Scientist: How does a nanobody hold a surface that mixes acidic side chains, exposed backbone, aromatic rings and prolines? Its polar groups need partners when they lose water, while its rings need a close nonpolar fit. The site belongs to a Halobacterial output domain-containing protein from Mycolicibacterium.

The target sequence is: MDSAVATFTPEAEVTDEGRTYRGRDEITVWLSEAGSEYTYTTEFDHASTVGTAYADVVQHLEGDFPGGVADLHYRFTLDGELISRLVIEP

The starting nanobody is: QVQLQESGGGLVQPGGSLRLSCAASGSLYRFLSVGWYRQAPGKQRELVAAIDALDNTTYADSVKGRFTISRDNAKNTVYLQMNSLKPEDTAVYYCTAFRYRYRTLYWGQGTQVTVSS

Co-folded model of the target and the binder:
Amino acid sequence: MDSAVATFTPEAEVTDEGRTYRGRDEITVWLSEAGSEYTYTTEFDHASTVGTAYADVVQHLEGDFPGGVADLHYRFTLDGELISRLVIEP
Amino acid sequence: QVQLQESGGGLVQPGGSLRLSCAASGSLYRFLSVGWYRQAPGKQRELVAAIDALDNTTYADSVKGRFTISRDNAKNTVYLQMNSLKPEDTAVYYCTAFRYRYRTLYWGQGTQVTVSS
Repeated sequence: MDSAVATFTPEAEVTDEGRTYRGRDEITVWLSEAGSEYTYTTEFDHASTVGTAYADVVQHLEGDFPGGVADLHYRFTLDGELISRLVIEP
Repeated sequence: QVQLQESGGGLVQPGGSLRLSCAASGSLYRFLSVGWYRQAPGKQRELVAAIDALDNTTYADSVKGRFTISRDNAKNTVYLQMNSLKPEDTAVYYCTAFRYRYRTLYWGQGTQVTVSS
């Protein structure tokens, strides 16, 4: 977890389920939050990029939830080698 | 943390219609999917209908063409329109919502639907 937060710029933003976490302290909290009530599997589906500063990584989810399948986008904005913004959304 | 409140259940004759509502205690945008399950006495709980964040829908074969799931994001409410009801639709209907971040499936308390002559 501590190595994961270092991949973000000091002022990075993460938006997940409509909530935004700003800066490494809040992102550390976001990384540590988890539910454990049920399981789903994830499988990398594909990635696409725009230049060197933007990537959209799609994960395919399957599990015991209504509908049973979904795709989840991880949309990265990079500042050099570090993440300056991450938006996770369907 | 999330509360789901169902309404609209009741007693109806075969061939009748009911509309179930499920009001969420906050934004529906938090959920990867929402849906309705039902459980009749002595039977396993089964999925009836689901709608995801992109409005893709899933229906049990037994209800296709008769039931319609929809949502109103402005009202944070999910609906199940049930037409052409049959006695085998008699069950407690539960609204559910799923948050992928917390790996949590939330359940309402259920609303009884009874179809009998």

Colleague: Structures and outcomes alike come from a model's assessment of the interface, not from measurement. Numbering is sequential along each chain, and each variant is built on and compared with the incumbent, the best design so far.

Scientist: What does R99N/R103K do in CDR3?

Colleague: The predicted effect is negative. In the incumbent, Arg99 forms a salt bridge with target Glu17, while Arg103 lies against target Gly35, Tyr38 and Tyr40. The variant cannot be placed reliably. Losing the charge pair could matter, but the substitutions aren't tested separately.

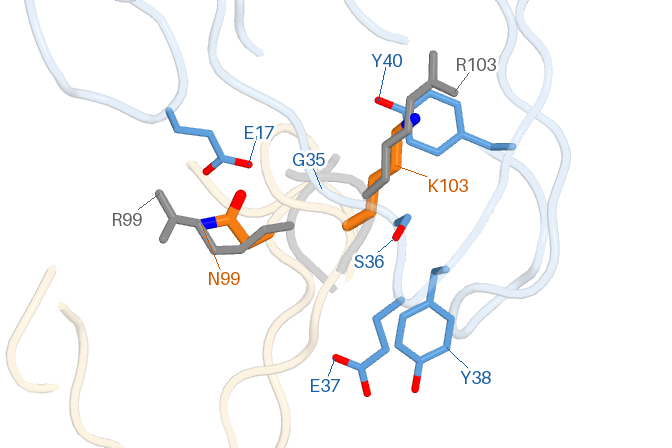
R99N/R103K near target Glu17, Tyr38 and Tyr40, with old side chains gray, new ones orange and target residues blue. Throughout, dashed lines are the polar contacts of just the one model drawn; the discussion ignores those that don't recur across predictions.

Scientist: And S33R/V34T, in CDR1?

Colleague: It is far less likely to bind, by the model. Binder Ser33 rests on target Pro66 and hydrogen-bonds to its backbone, whereas Val34 only grazes it. No dependable arrangement emerges; arginine may be too large for serine's place.

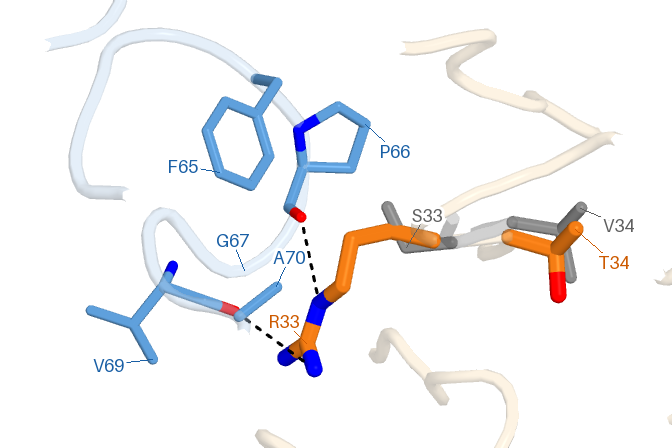
S33R/V34T beside target Phe65, Pro66 and Gly67.

Scientist: How about L32Y/R103E/T104W?

Colleague: It is predicted to bind much worse. Binder Leu32 covers target Phe65, Ala70 and Pro90, and Thr104 skims target Glu37 and Tyr38. Two bulky rings and a new negative charge near an acidic surface are all suspects, but the variant's placement is too uncertain to choose among them.

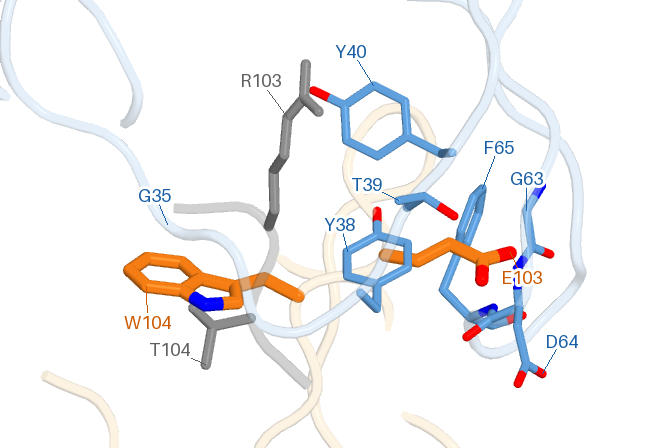
R103E/T104W overlaid on the earlier pose, near target Tyr38, Tyr40 and Phe65.

Scientist: What happens with T58L, in CDR2?

Colleague: Binding becomes less likely, by the model, which finds no convincing docking. Binder Thr58 hardly reaches target Gly67, so the contacts don't explain the loss.

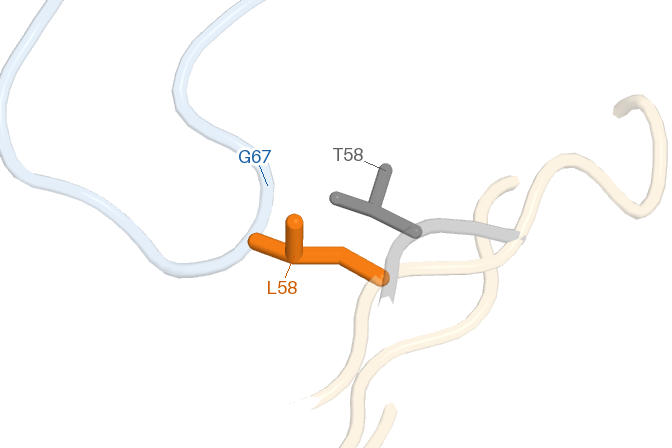
T58L beside target Gly67.

Scientist: And T104A, in CDR3?

Colleague: The predicted effect is neutral, and the incumbent stays. Threonine brushes target Glu37 and Tyr38, and alanine brushes only Glu37. Binder Thr96 gains contact with target Pro66 as Leu32 loses target Phe65. The threonine side chain at 104 seems to contribute little.

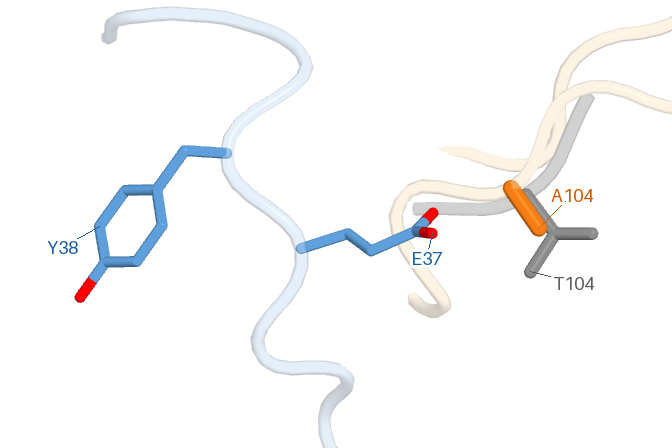
T104A beside target Glu37 and Tyr38.

Scientist: What comes of S33Y/R103I/L105R?

Colleague: A strongly negative predicted effect, with no trustworthy pose. Binder Ser33 and Leu105 both lean on target Pro66 in the incumbent. Tyrosine could crowd that ring and arginine would bring a charge beside it, though Ile103 may share the blame.

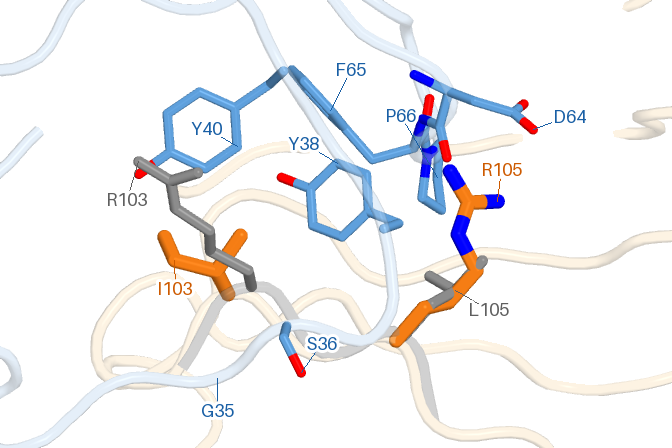
R103I/L105R overlaid on the earlier pose, near target Tyr38, Tyr40, Phe65 and Pro66.

Scientist: How does A50P/L54Y fare in CDR2?

Colleague: It is predicted to bind about as well, and isn't kept. Binder Pro50 retains alanine's contact with target Pro66 and adds Gly67, while Tyr54, like leucine, only grazes target Pro90. Small gains and losses elsewhere may cancel.

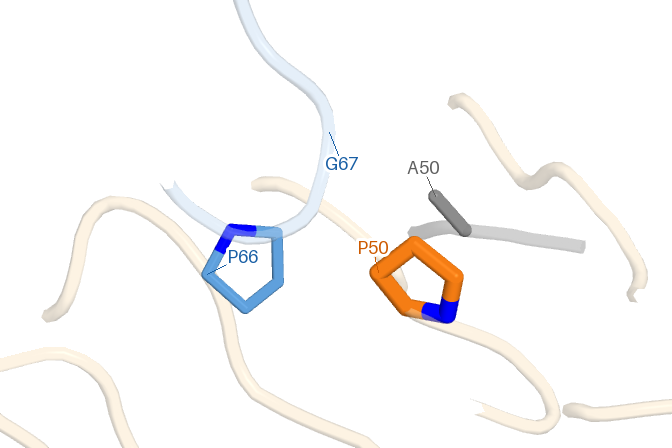
A50P beside target Pro66 and Gly67.

Scientist: What about R103G alone?

Colleague: The predicted effect is positive, making this the incumbent. Glycine gives up arginine's packing and its backbone hydrogen bond with target Tyr38, and binder Tyr102 loses its bond to target Glu33. In exchange, binder Arg101 gains a backbone hydrogen bond to Tyr38, and Leu105 reaches target Phe65. Glycine's small size and flexibility may let the whole loop settle better.

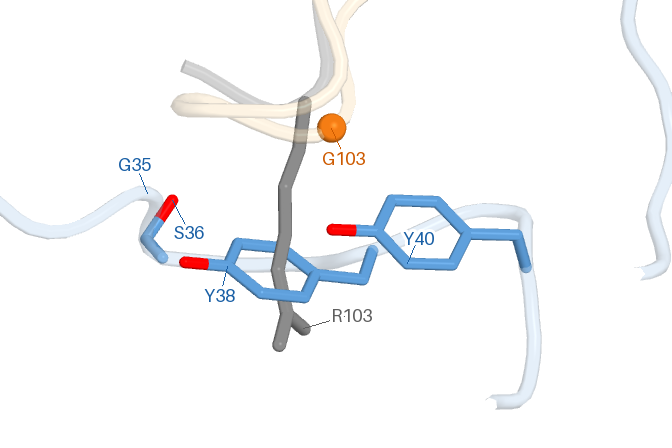
R103G near target Gly35, Tyr38 and Tyr40.

Scientist: And Y29S/A53I/Y102L, one substitution in each CDR?

Colleague: It is more likely to bind, by the model, and all three carry forward. Binder Ser29 gives up tyrosine's packing against target Gly18, Ile53 meets target Pro90 as alanine does, and Leu102 remains peripheral. Isoleucine may cover the proline more fully, but nothing isolates its contribution.

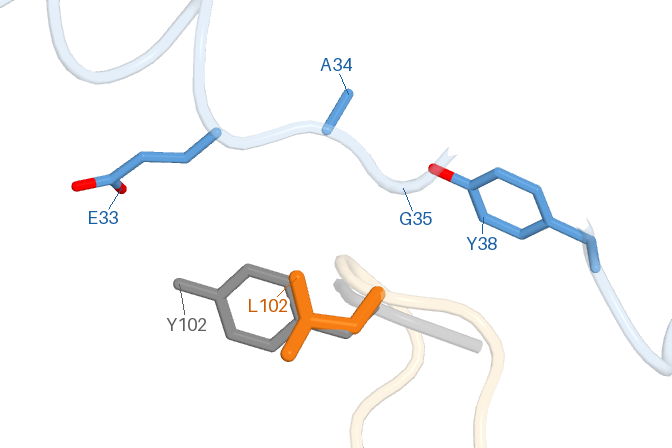
Y102L near target Glu33, Gly35 and Tyr38.

Scientist: What does S33F/F98Y/G103F give?

Colleague: Much worse predicted binding, and no credible placement. In the incumbent, Phe98 sits against target Tyr40 and Phe65, and the Gly103 backbone now hydrogen-bonds with target Thr39. Rings at binder positions 33 and 103 could obstruct close approaches, and the new hydroxyl at 98 might lack a partner.

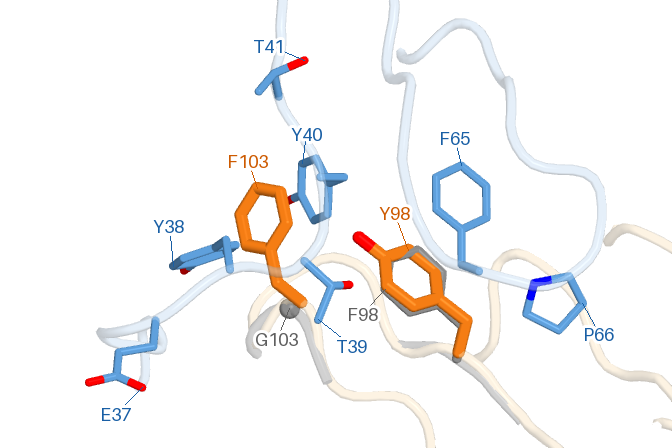
F98Y/G103F overlaid on the earlier pose, near target Thr39, Tyr40 and Phe65.

Scientist: And L54P, in CDR2?

Colleague: Predicted binding is essentially unchanged, so leucine stays. Either residue rests against target Pro90. Binder Tyr100 loses a hydrogen bond to target Ile88 and Leu105 leaves target Phe65, without an evident cost.

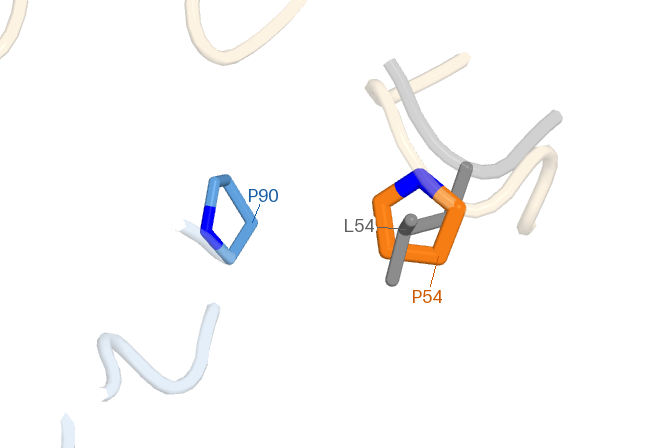
L54P beside target Pro90.

Scientist: What follows from the charge reversal R99E?

Colleague: The predicted effect is strongly negative. The binder's salt bridge with target Glu17 gives way to two neighboring negative charges, which presumably repel. Binder Arg101 also shifts, gaining a salt bridge with target Glu33 but losing its contacts with Ala34 and Tyr38. This supports the suspicion about R99N.

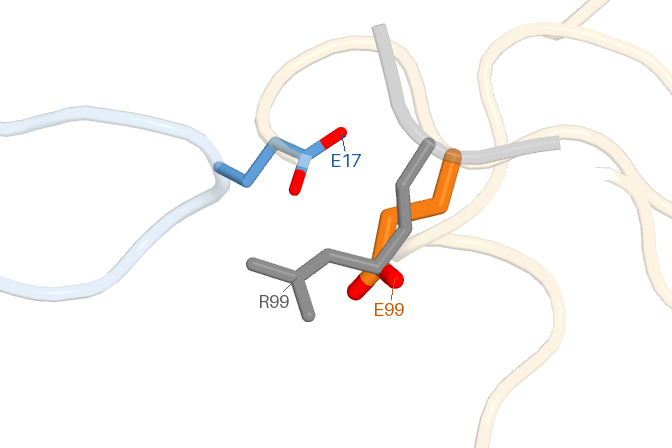
R99E beside target Glu17.

Scientist: How about V34F/L105N?

Colleague: It is predicted to bind better and becomes the incumbent. In CDR3, Asn105 keeps leucine's contact with target Phe65 and adds a hydrogen bond to the backbone of target Asp64. Binder Phe34, like valine, scarcely meets target Pro66, and Leu32 loses target Ala70. The new bond is a plausible reason, though Phe34 could help by shaping the nanobody itself.

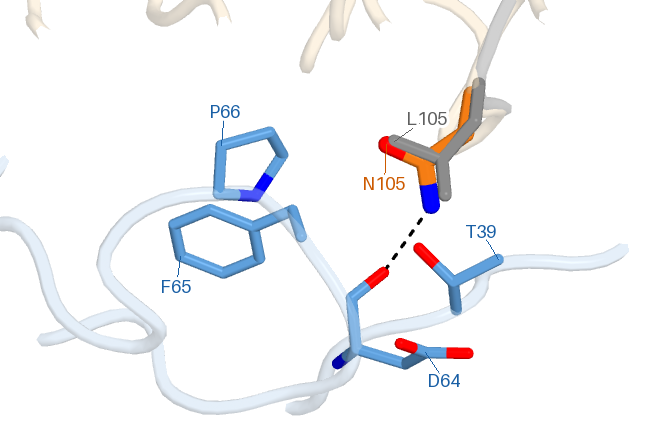
L105N near target Asp64, Phe65 and Pro66.

Scientist: And S29N/G35P, in CDR1?

Colleague: By the model, binding is far less likely, and the pose is unresolved. Binder Ser29 lightly touches target Glu17 and Gly18, and binder Gly35 skims target Pro66, so contacts explain little. Proline might distort the strand where it replaces glycine.

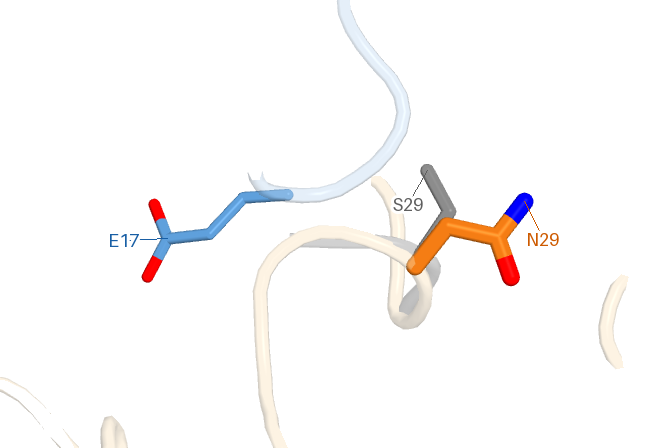
S29N overlaid on the earlier pose, beside target Glu17.

Scientist: What does L32G do in the same loop?

Colleague: It is predicted to bind far worse. Leucine lies against target Pro90, whereas glycine merely grazes target Glu17. Binder Ser33 and Leu54 also lose their packing against target Pro66 and Pro90, respectively. Binder Arg99 gains salt bridges with target Asp16 and Glu33, but these don't compensate. Leu32 appears to help seat the whole interface.

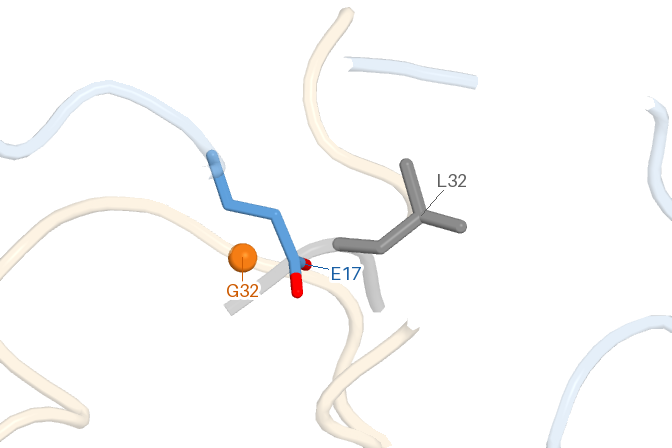
L32G near target Glu17, with the old binder overlaid on the new pose.

Scientist: And Y100F, in CDR3?

Colleague: The predicted effect is large and negative. Binder Tyr100 nestles among target Asp16, Glu17, Tyr40, Leu72 and Ile88, hydrogen-bonding to Asp16 and the backbones of Glu17 and Ile88. Phenylalanine lacks only the hydroxyl, yet no reliable complex results. This pocket seems to need a polar group as well as a ring.

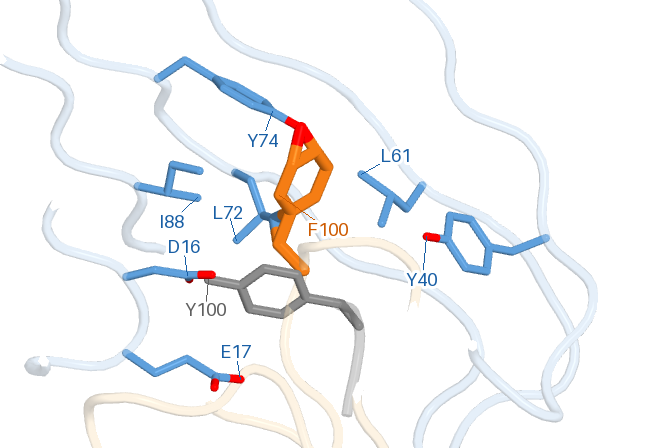
Y100F among target Asp16, Glu17, Tyr40, Leu72 and Ile88.

Scientist: Which design is best overall?

Colleague: The one carrying Y29S/V34F/A53I/Y102L/R103G/L105N. It is predicted to bind far better than the start, with a confidently modelled interface.

Its sequence is: QVQLQESGGGLVQPGGSLRLSCAASGSLSRFLSFGWYRQAPGKQRELVAAIDILDNTTYADSVKGRFTISRDNAKNTVYLQMNSLKPEDTAVYYCTAFRYRLGTNYWGQGTQVTVSS

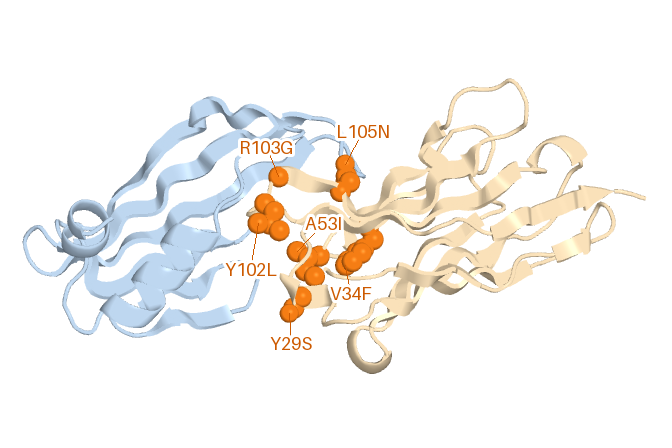
The final complex, with the target pale blue, the binder pale orange and side chains that differ from the start as orange spheres.

Scientist: So what does this target want from a binder?

Colleague: The predictions favor tyrosine at binder position 100, flanked by positive charge: Arg99 pairs with target Glu17, as does Arg30, and Arg101 pairs with target Asp16. They favor nonpolar cover for target Pro90, from binder Leu32 with Ile53 and Leu54 alongside, while binder Phe98 meets target Tyr40 and Phe65. Compact residues suit the exposed backbone, with binder Ser33, Gly103 and Asn105 bonding to target Pro66, Thr39 and Asp64, respectively.

They disfavor an acid at binder position 99, losing the hydroxyl at 100 and stripping the side chain from 32, and, less sharply, leucine at 58. Bulk at 33 and proline at 35 also look risky, although that evidence comes only from combined substitutions.